# Recognizing a helical surface on a DUF6378 protein

A methionine lies in the middle of this site on a DUF6378 domain-containing protein from Actinomycetota, with arginines on one side and small or nonpolar residues on the other. Its partner here is a helical minibinder of 94 residues. All structures and binding changes below are computed, not measured.

Target sequence: MSETILQEAQRLVHGDRQGDYGHPYDDYTRTGRMWGAILDGWLRQQPGFAHIPPVPDVDPCVGTLLMAAVKISRQVNRPKRDNMTDLAGYAECTQMCVERAAELEARDG

Starting binder: SKSYLSSPEFSDRLLIAIMENAVFFLRRGNEEAYEEFLDDATELLMLAGVIPADEEVFKEAKEELRELAEELVEKYPGLSDREIAKKAVKIYKN

Co-folded model of the target and the binder:
């Protein structure tokens, strides 16, 4: 009997994925630094943007939503079950990032 | 002459971010994730304009990233991934 996409996403996000990449908050903090650097360089090449303030690192709660958007776009272009599993997974990761960020802020405050 | 990683178009910020991720995967021992990351990071260098879109340049730049990550882990085993990554600037930008 096959899993639903929700069951599969829960297993992947809370199982093997965390073992390979760590908690989504930490994973997307590292990734967000790469994205921030790329966006900063790219925007400065755009007409009228040469002198903007430094682009901040992409927040983990935003980065997971960016990944969700990729899966929505792929599903519109070509339907696949994995797009929907991944979308559900990124929704879970986004909420995990929101909760972790709140926990860290409460500890510092 | 200078390597691809010494290019003025390759910001310190991007180099540090790439190395933090490379070191993270390298130290966990997940070879597949590490190789995939090196491919992705090298593609990002092409996107950022650090290297031209050329297959041989791609392979050479990927190997430079690999060699730097491995040097960093060997030289600074007691530091966090983030602290090790920051050392990359001293090695390649000086």
């Amino acid at each position: 009997m096959s899993e639903t996409i929700l069951q599969e996403a829960q297993r992947l996000v809370h199982g093997d994925r965390q073992g390979d990449y760590g908690h989504p908050y930490d994973d997307y903090t590292r990734t967000g630094r790469m994205w921030g650097a790329i966006l900063d360089g790219w925007l400065r090449q755009q007409p009228g943007f040469a002198h903007i303030p430094p682009v901040p690192d992409v927040d983990p709660c935003v980065g997971t939503l960016l990944m969700a958007a990729v899966k929505i776009s792929r599903q519109v272009n070509r339907p696949k079950r994995d797009n929907m599993t991944d979308l559900a997974g990124y929704a879970e990761c986004t909420q995990m990032c929101v909760e972790r960020a709140a926990e860290l802020e409460a500890r510092d405050g | 002459s200078k390597s691809y990683l010494s290019s003025p178009e390759f910001s310190d910020r991007l180099l540090i971010a790439i190395m933090e991720n490379a070191v993270f995967f390298l130290r966990r021992g997940n070879e597949e994730a590490y190789e995939e990351f090196l491919d992705d990071a090298t593609e990002l260098l092409m996107l950022a304009g650090v290297i031209p879109a050329d297959e041989e340049v791609f392979k050479e730049a990927k190997e430079e990233l690999r060699e730097l990550a491995e040097e960093l882990v060997e030289k600074y085993p007691g530091l966090s991934d983030r602290e090790i990554a920051k050392k990359a600037v001293k090695i390649y930008k000086n």

The binder's first helix runs along the site. Its A17 and N21, with F37 from the second helix, surround the methionine, target M34. Binder R13 and E20 form salt bridges with target D57 and R33 respectively, while binder F24 and F25 rest against target Y21.

## 1. R13K, L14V and L44M

R13K, L14V and L44M in the binder, compared with the starting design, produce far looser predicted binding. Originally, R13 lies over target G36 and A37 and hydrogen-bonds to the V55 backbone, L14 meets target A37, and L44 meets target I38. The variant cannot be placed reliably, so its contacts are unknown, and no single edit can be blamed.

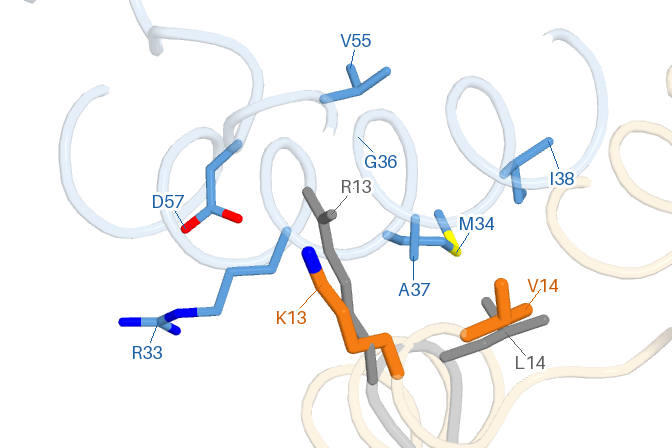
R13K and L14V near target G36, A37 and D57, with old side chains gray, new ones orange and target residues blue. The close-ups each come from a single predicted structure, whose polar contacts are dashed; only those that persist from model to model count as bonds in the text.

## 2. L44V

With L44V in place, the binder is expected to bind about the same. Valine still rests on target I38, although binder N21 loses contact with target M34. A smaller nonpolar group apparently suffices here, but the edit is not kept.

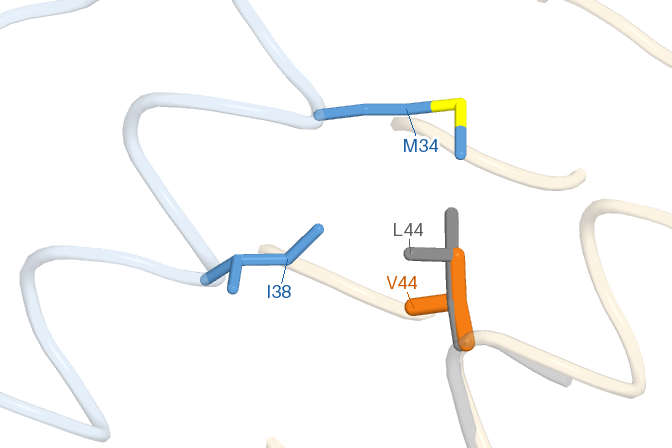
L44V beside target M34 and I38.

## 3. R13M, L44W and R82Y

Carrying R13M, L44W and R82Y, the binder is predicted to bind far less readily. Tyrosine removes a positive charge close to target R33, but methionine cannot form the salt bridge to target D57, and tryptophan adds bulk by target I38. No dependable arrangement emerges, and the effects cannot be separated.

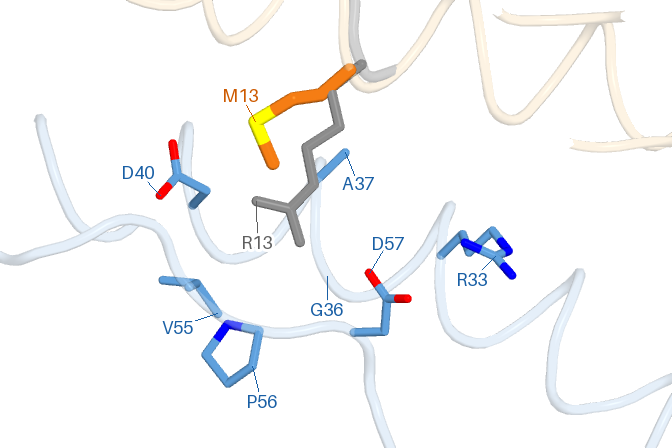
R13M near target G36, A37, V55 and D57.

## 4. R13Y, I18Y and R28L

R13Y, I18Y and R28L together give far weaker computed binding than the starting design, with no trustworthy model of the complex. Besides removing R13, they enlarge a residue that only grazes target M34 and take away the side chain that hydrogen-bonds to the target G19 backbone. Any of these could contribute.

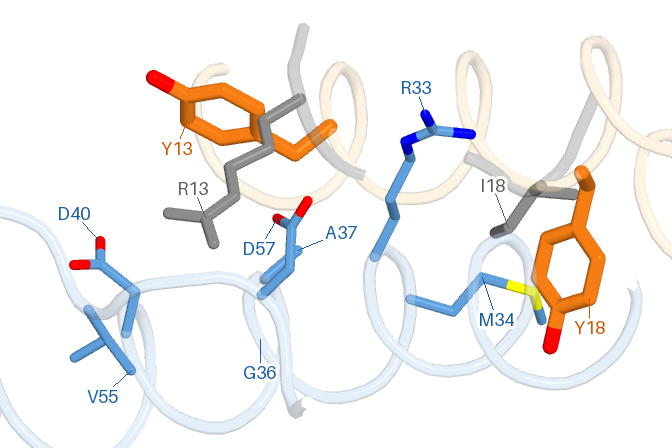
R13Y and I18Y near target M34, A37 and D57.

## 5. R13K, L14W and N21D

With R13K, L14W and N21D in place, the binder is expected to bind far worse, and its position becomes uncertain. Tryptophan may crowd target A37, while aspartate lacks the amide with which N21 can donate a hydrogen bond to the target R30 backbone. Every large loss so far includes an edit at R13, though never alone.

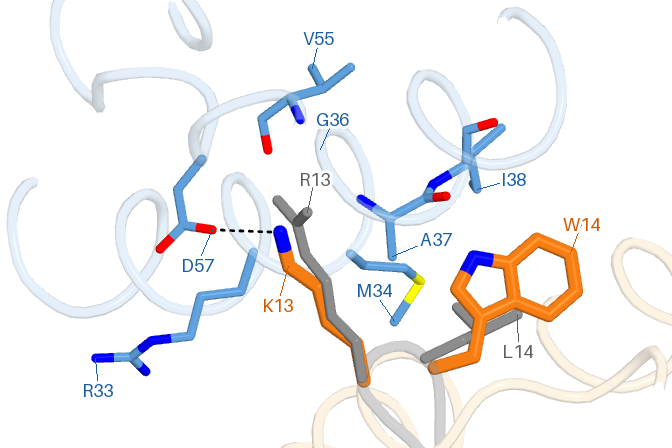
R13K and L14W near target A37, I38 and D57.

## 6. A61V

Given A61V, the binder is predicted to bind more readily. Neither alanine nor valine at this third-helix position makes lasting contact with the target, but binder A48 now settles against target I38. The effect is presumably indirect, perhaps through the binder's internal packing. This variant becomes the best design so far.

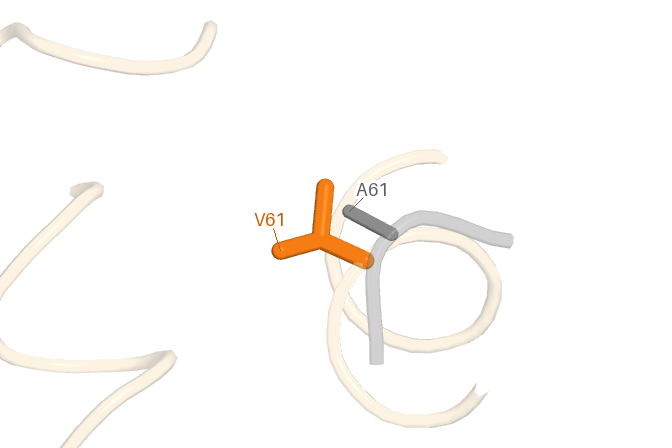
A61V, with no target residue close enough to be drawn.

## 7. V50I

V50I, compared with the best design so far, produces roughly equivalent predicted binding. The loop valine has no persistent contact, and the longer isoleucine only brushes target I38, seemingly too lightly to matter. The edit is set aside.

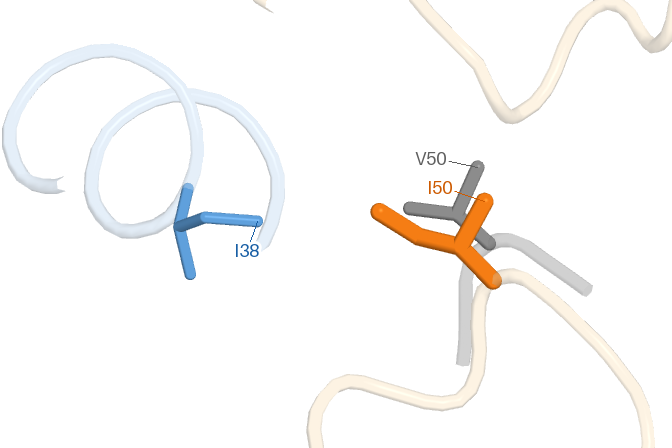
V50I beside target I38.

## 8. E20D

With E20D in place, modelled binding is about the same. The shorter acid still lies against target R30 and pairs with target R33, which may explain the tolerance. Binder N21 and A48 lose their contacts with target M34 and I38 respectively, casting doubt on the A48 contact as the reason for the A61V gain. Glutamate stays.

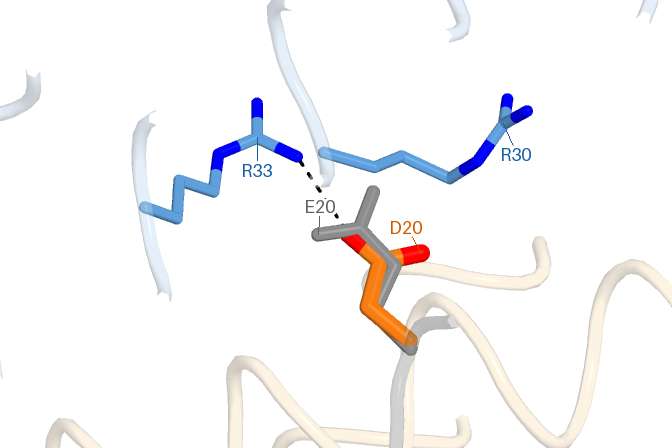
Binder edit E20D beside target R30 and R33.

## 9. R13Y

Carrying R13Y, the binder is predicted to bind far less readily and has no well-defined placement. In the best design so far, arginine hydrogen-bonds to the backbones of target G36 and V55 and pairs with D57. Tyrosine offers neither its charge nor its fan of hydrogen-bond donors, which probably explains why this edit alone causes so large a loss.

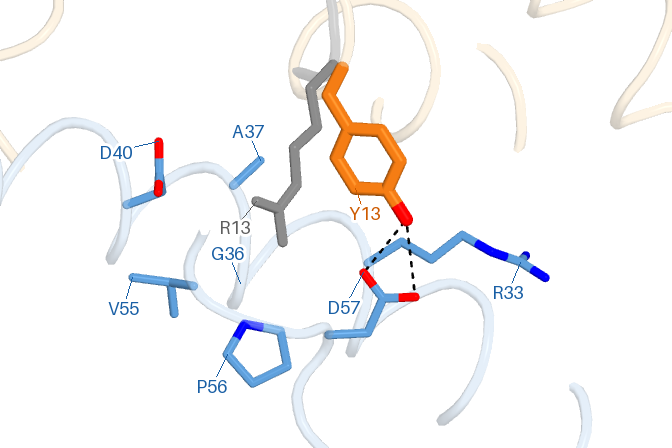
R13Y near target G36, V55 and D57.

## 10. E9K, V50I and L65I

E9K, V50I and L65I produce tighter predicted binding than the best design so far. None of the old residues contacts the target consistently. Now K9 grazes target Q45, I50 grazes target I38 and Q45, and I65 remains out of contact. The backbone of binder A48 gains a hydrogen bond to target Q45, while A48 leaves target I38 and binder N21 leaves target M34.

The new bond may account for the gain, but no one edit earns the credit, and V50I alone makes little difference. All three are carried forward with A61V.

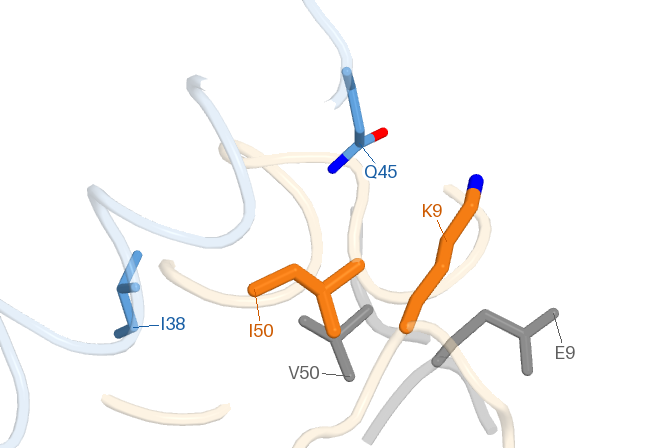
V50I and E9K near target I38 and Q45.

## 11. E20M, N21Q and A48V

With E20M, N21Q and A48V in place, the binder is expected to bind far worse. The edits remove the charge paired with target R33, lengthen the amide bonded to the target R30 backbone, and enlarge an alanine that now rests on target W42. Each is a plausible cost, but there is no reliable structure to distinguish them.

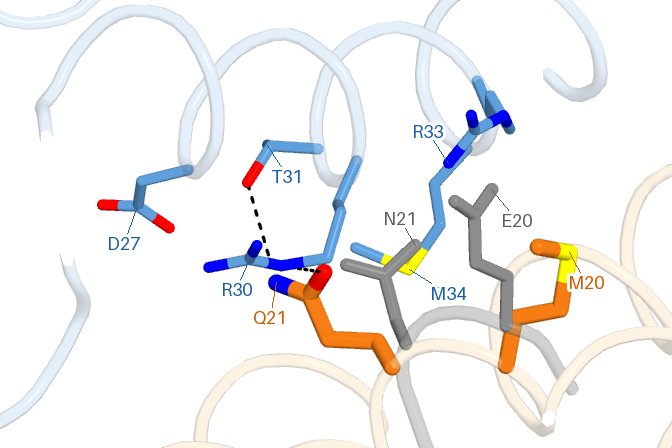
N21Q and E20M near target R30, R33 and M34.

## 12. L44E

Given L44E, the binder is predicted to bind much as before. Leucine's packing against target I38 gives way to glancing contacts with target M34, W35 and I38, and binder R28 loses a hydrogen bond to the target D20 backbone. That packing thus appears dispensable, although leucine is retained.

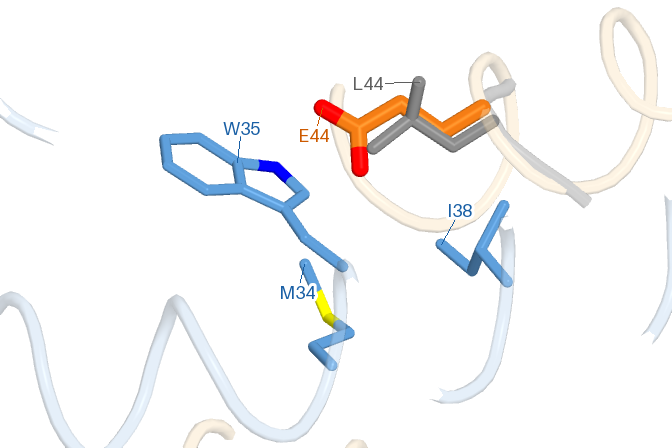
L44E beside target M34, W35 and I38.

## 13. G49Y

G49Y, compared with the best design so far, produces far looser computed binding. The loop glycine skims target Q45, whereas tyrosine finds no stable contact. Binder A48 loses its hydrogen bond to target Q45, and binder R28 its bond to the target D20 backbone. Since L44E sheds the latter without evident cost, the Q45 bond is the likelier factor. The loop may also need a backbone shape that glycine adopts most easily.

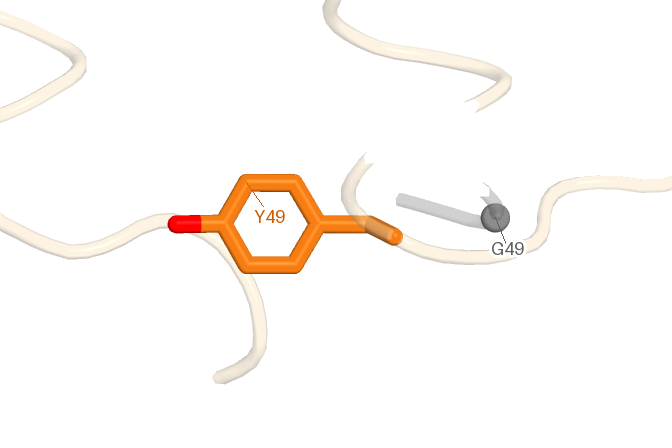
G49Y, with the old binder laid onto the new pose and no target residue close enough to be drawn.

## 14. L44F

With L44F in place, the binder is expected to bind worse. Phenylalanine meets target I38 just as leucine does, so the contacts do not explain the decline. As valine and glutamate are tolerated, the bulky, rigid ring may simply fit less well.

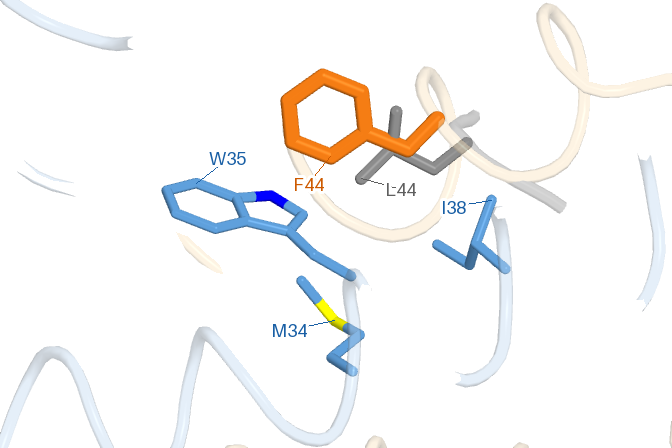
L44F beside target M34, W35 and I38.

## 15. A17K

Carrying A17K, the binder is predicted to bind far less readily, and no convincing complex forms in the model. Alanine sits against target R33 and M34 in the middle of the interface. Lysine probably lacks room there and would bring a positive charge close to the arginine.

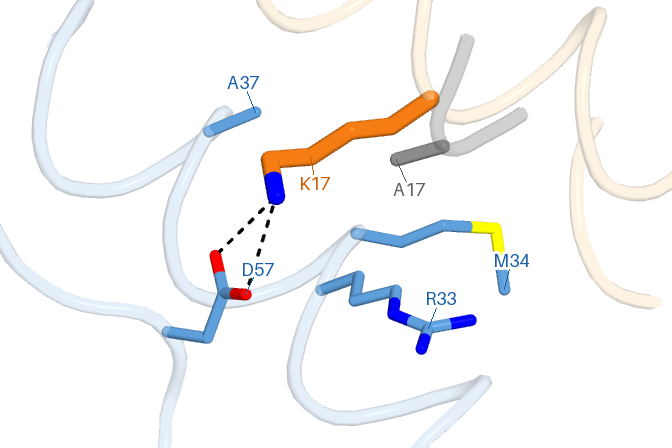
A17K near target R33, M34 and A37.

## 16. F37M

F37M produces predicted binding about equal to that of the best design so far. The ring's contact with target M34 dwindles to a light touch, and binder R28 loses its hydrogen bonds to the backbones of target G19 and D20. These interactions seem to contribute little. The edit is not adopted.

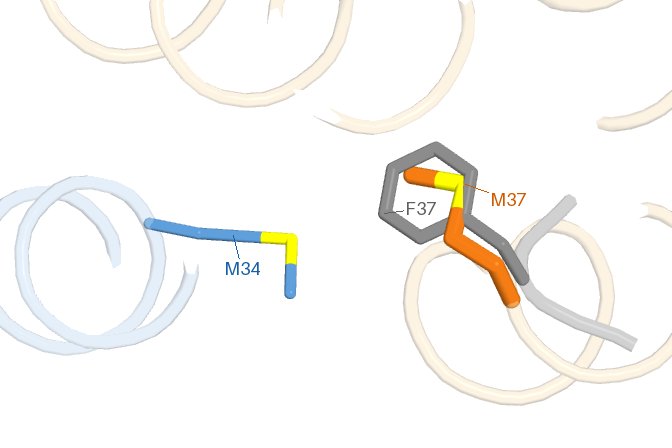
F37M beside target M34.

## The resulting design

The best design overall is variant 10, which carries E9K, V50I, A61V and L65I. It is predicted to bind far better than the start, with a confidently modelled interface.

Final binder: SKSYLSSPKFSDRLLIAIMENAVFFLRRGNEEAYEEFLDDATELLMLAGIIPADEEVFKEVKEEIRELAEELVEKYPGLSDREIAKKAVKIYKN

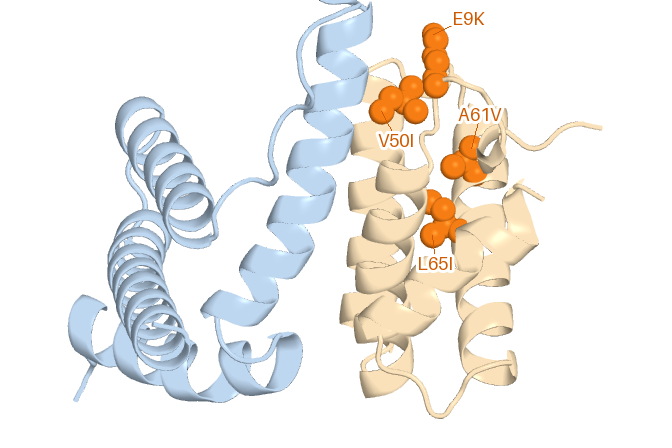
The whole final complex, with the target pale blue, the binder pale orange and side chains that differ from the start as orange spheres.

## What this target wants

The predictions favor preserving the binder's first helix. The clearest cases are arginine at 13, reaching target D57 and the nearby backbone, and a small residue at 17 against target R33 and M34. Either acid serves at 20, opposite target R33. Binder L14 and N21 are changed only in combinations, and F24 and F25 not at all, so the case for them rests mainly on their contacts.

The predicted gains come from edits at or beyond the rim. There the models favor V61 and the combination of K9, I50 and I65, with G49 retained and the A48 backbone bonded to target Q45. Binder position 37 accepts methionine, and 44 accepts valine or glutamate. The changes to avoid are tyrosine at 13 or 49, lysine at 17 and, less severely, phenylalanine at 44.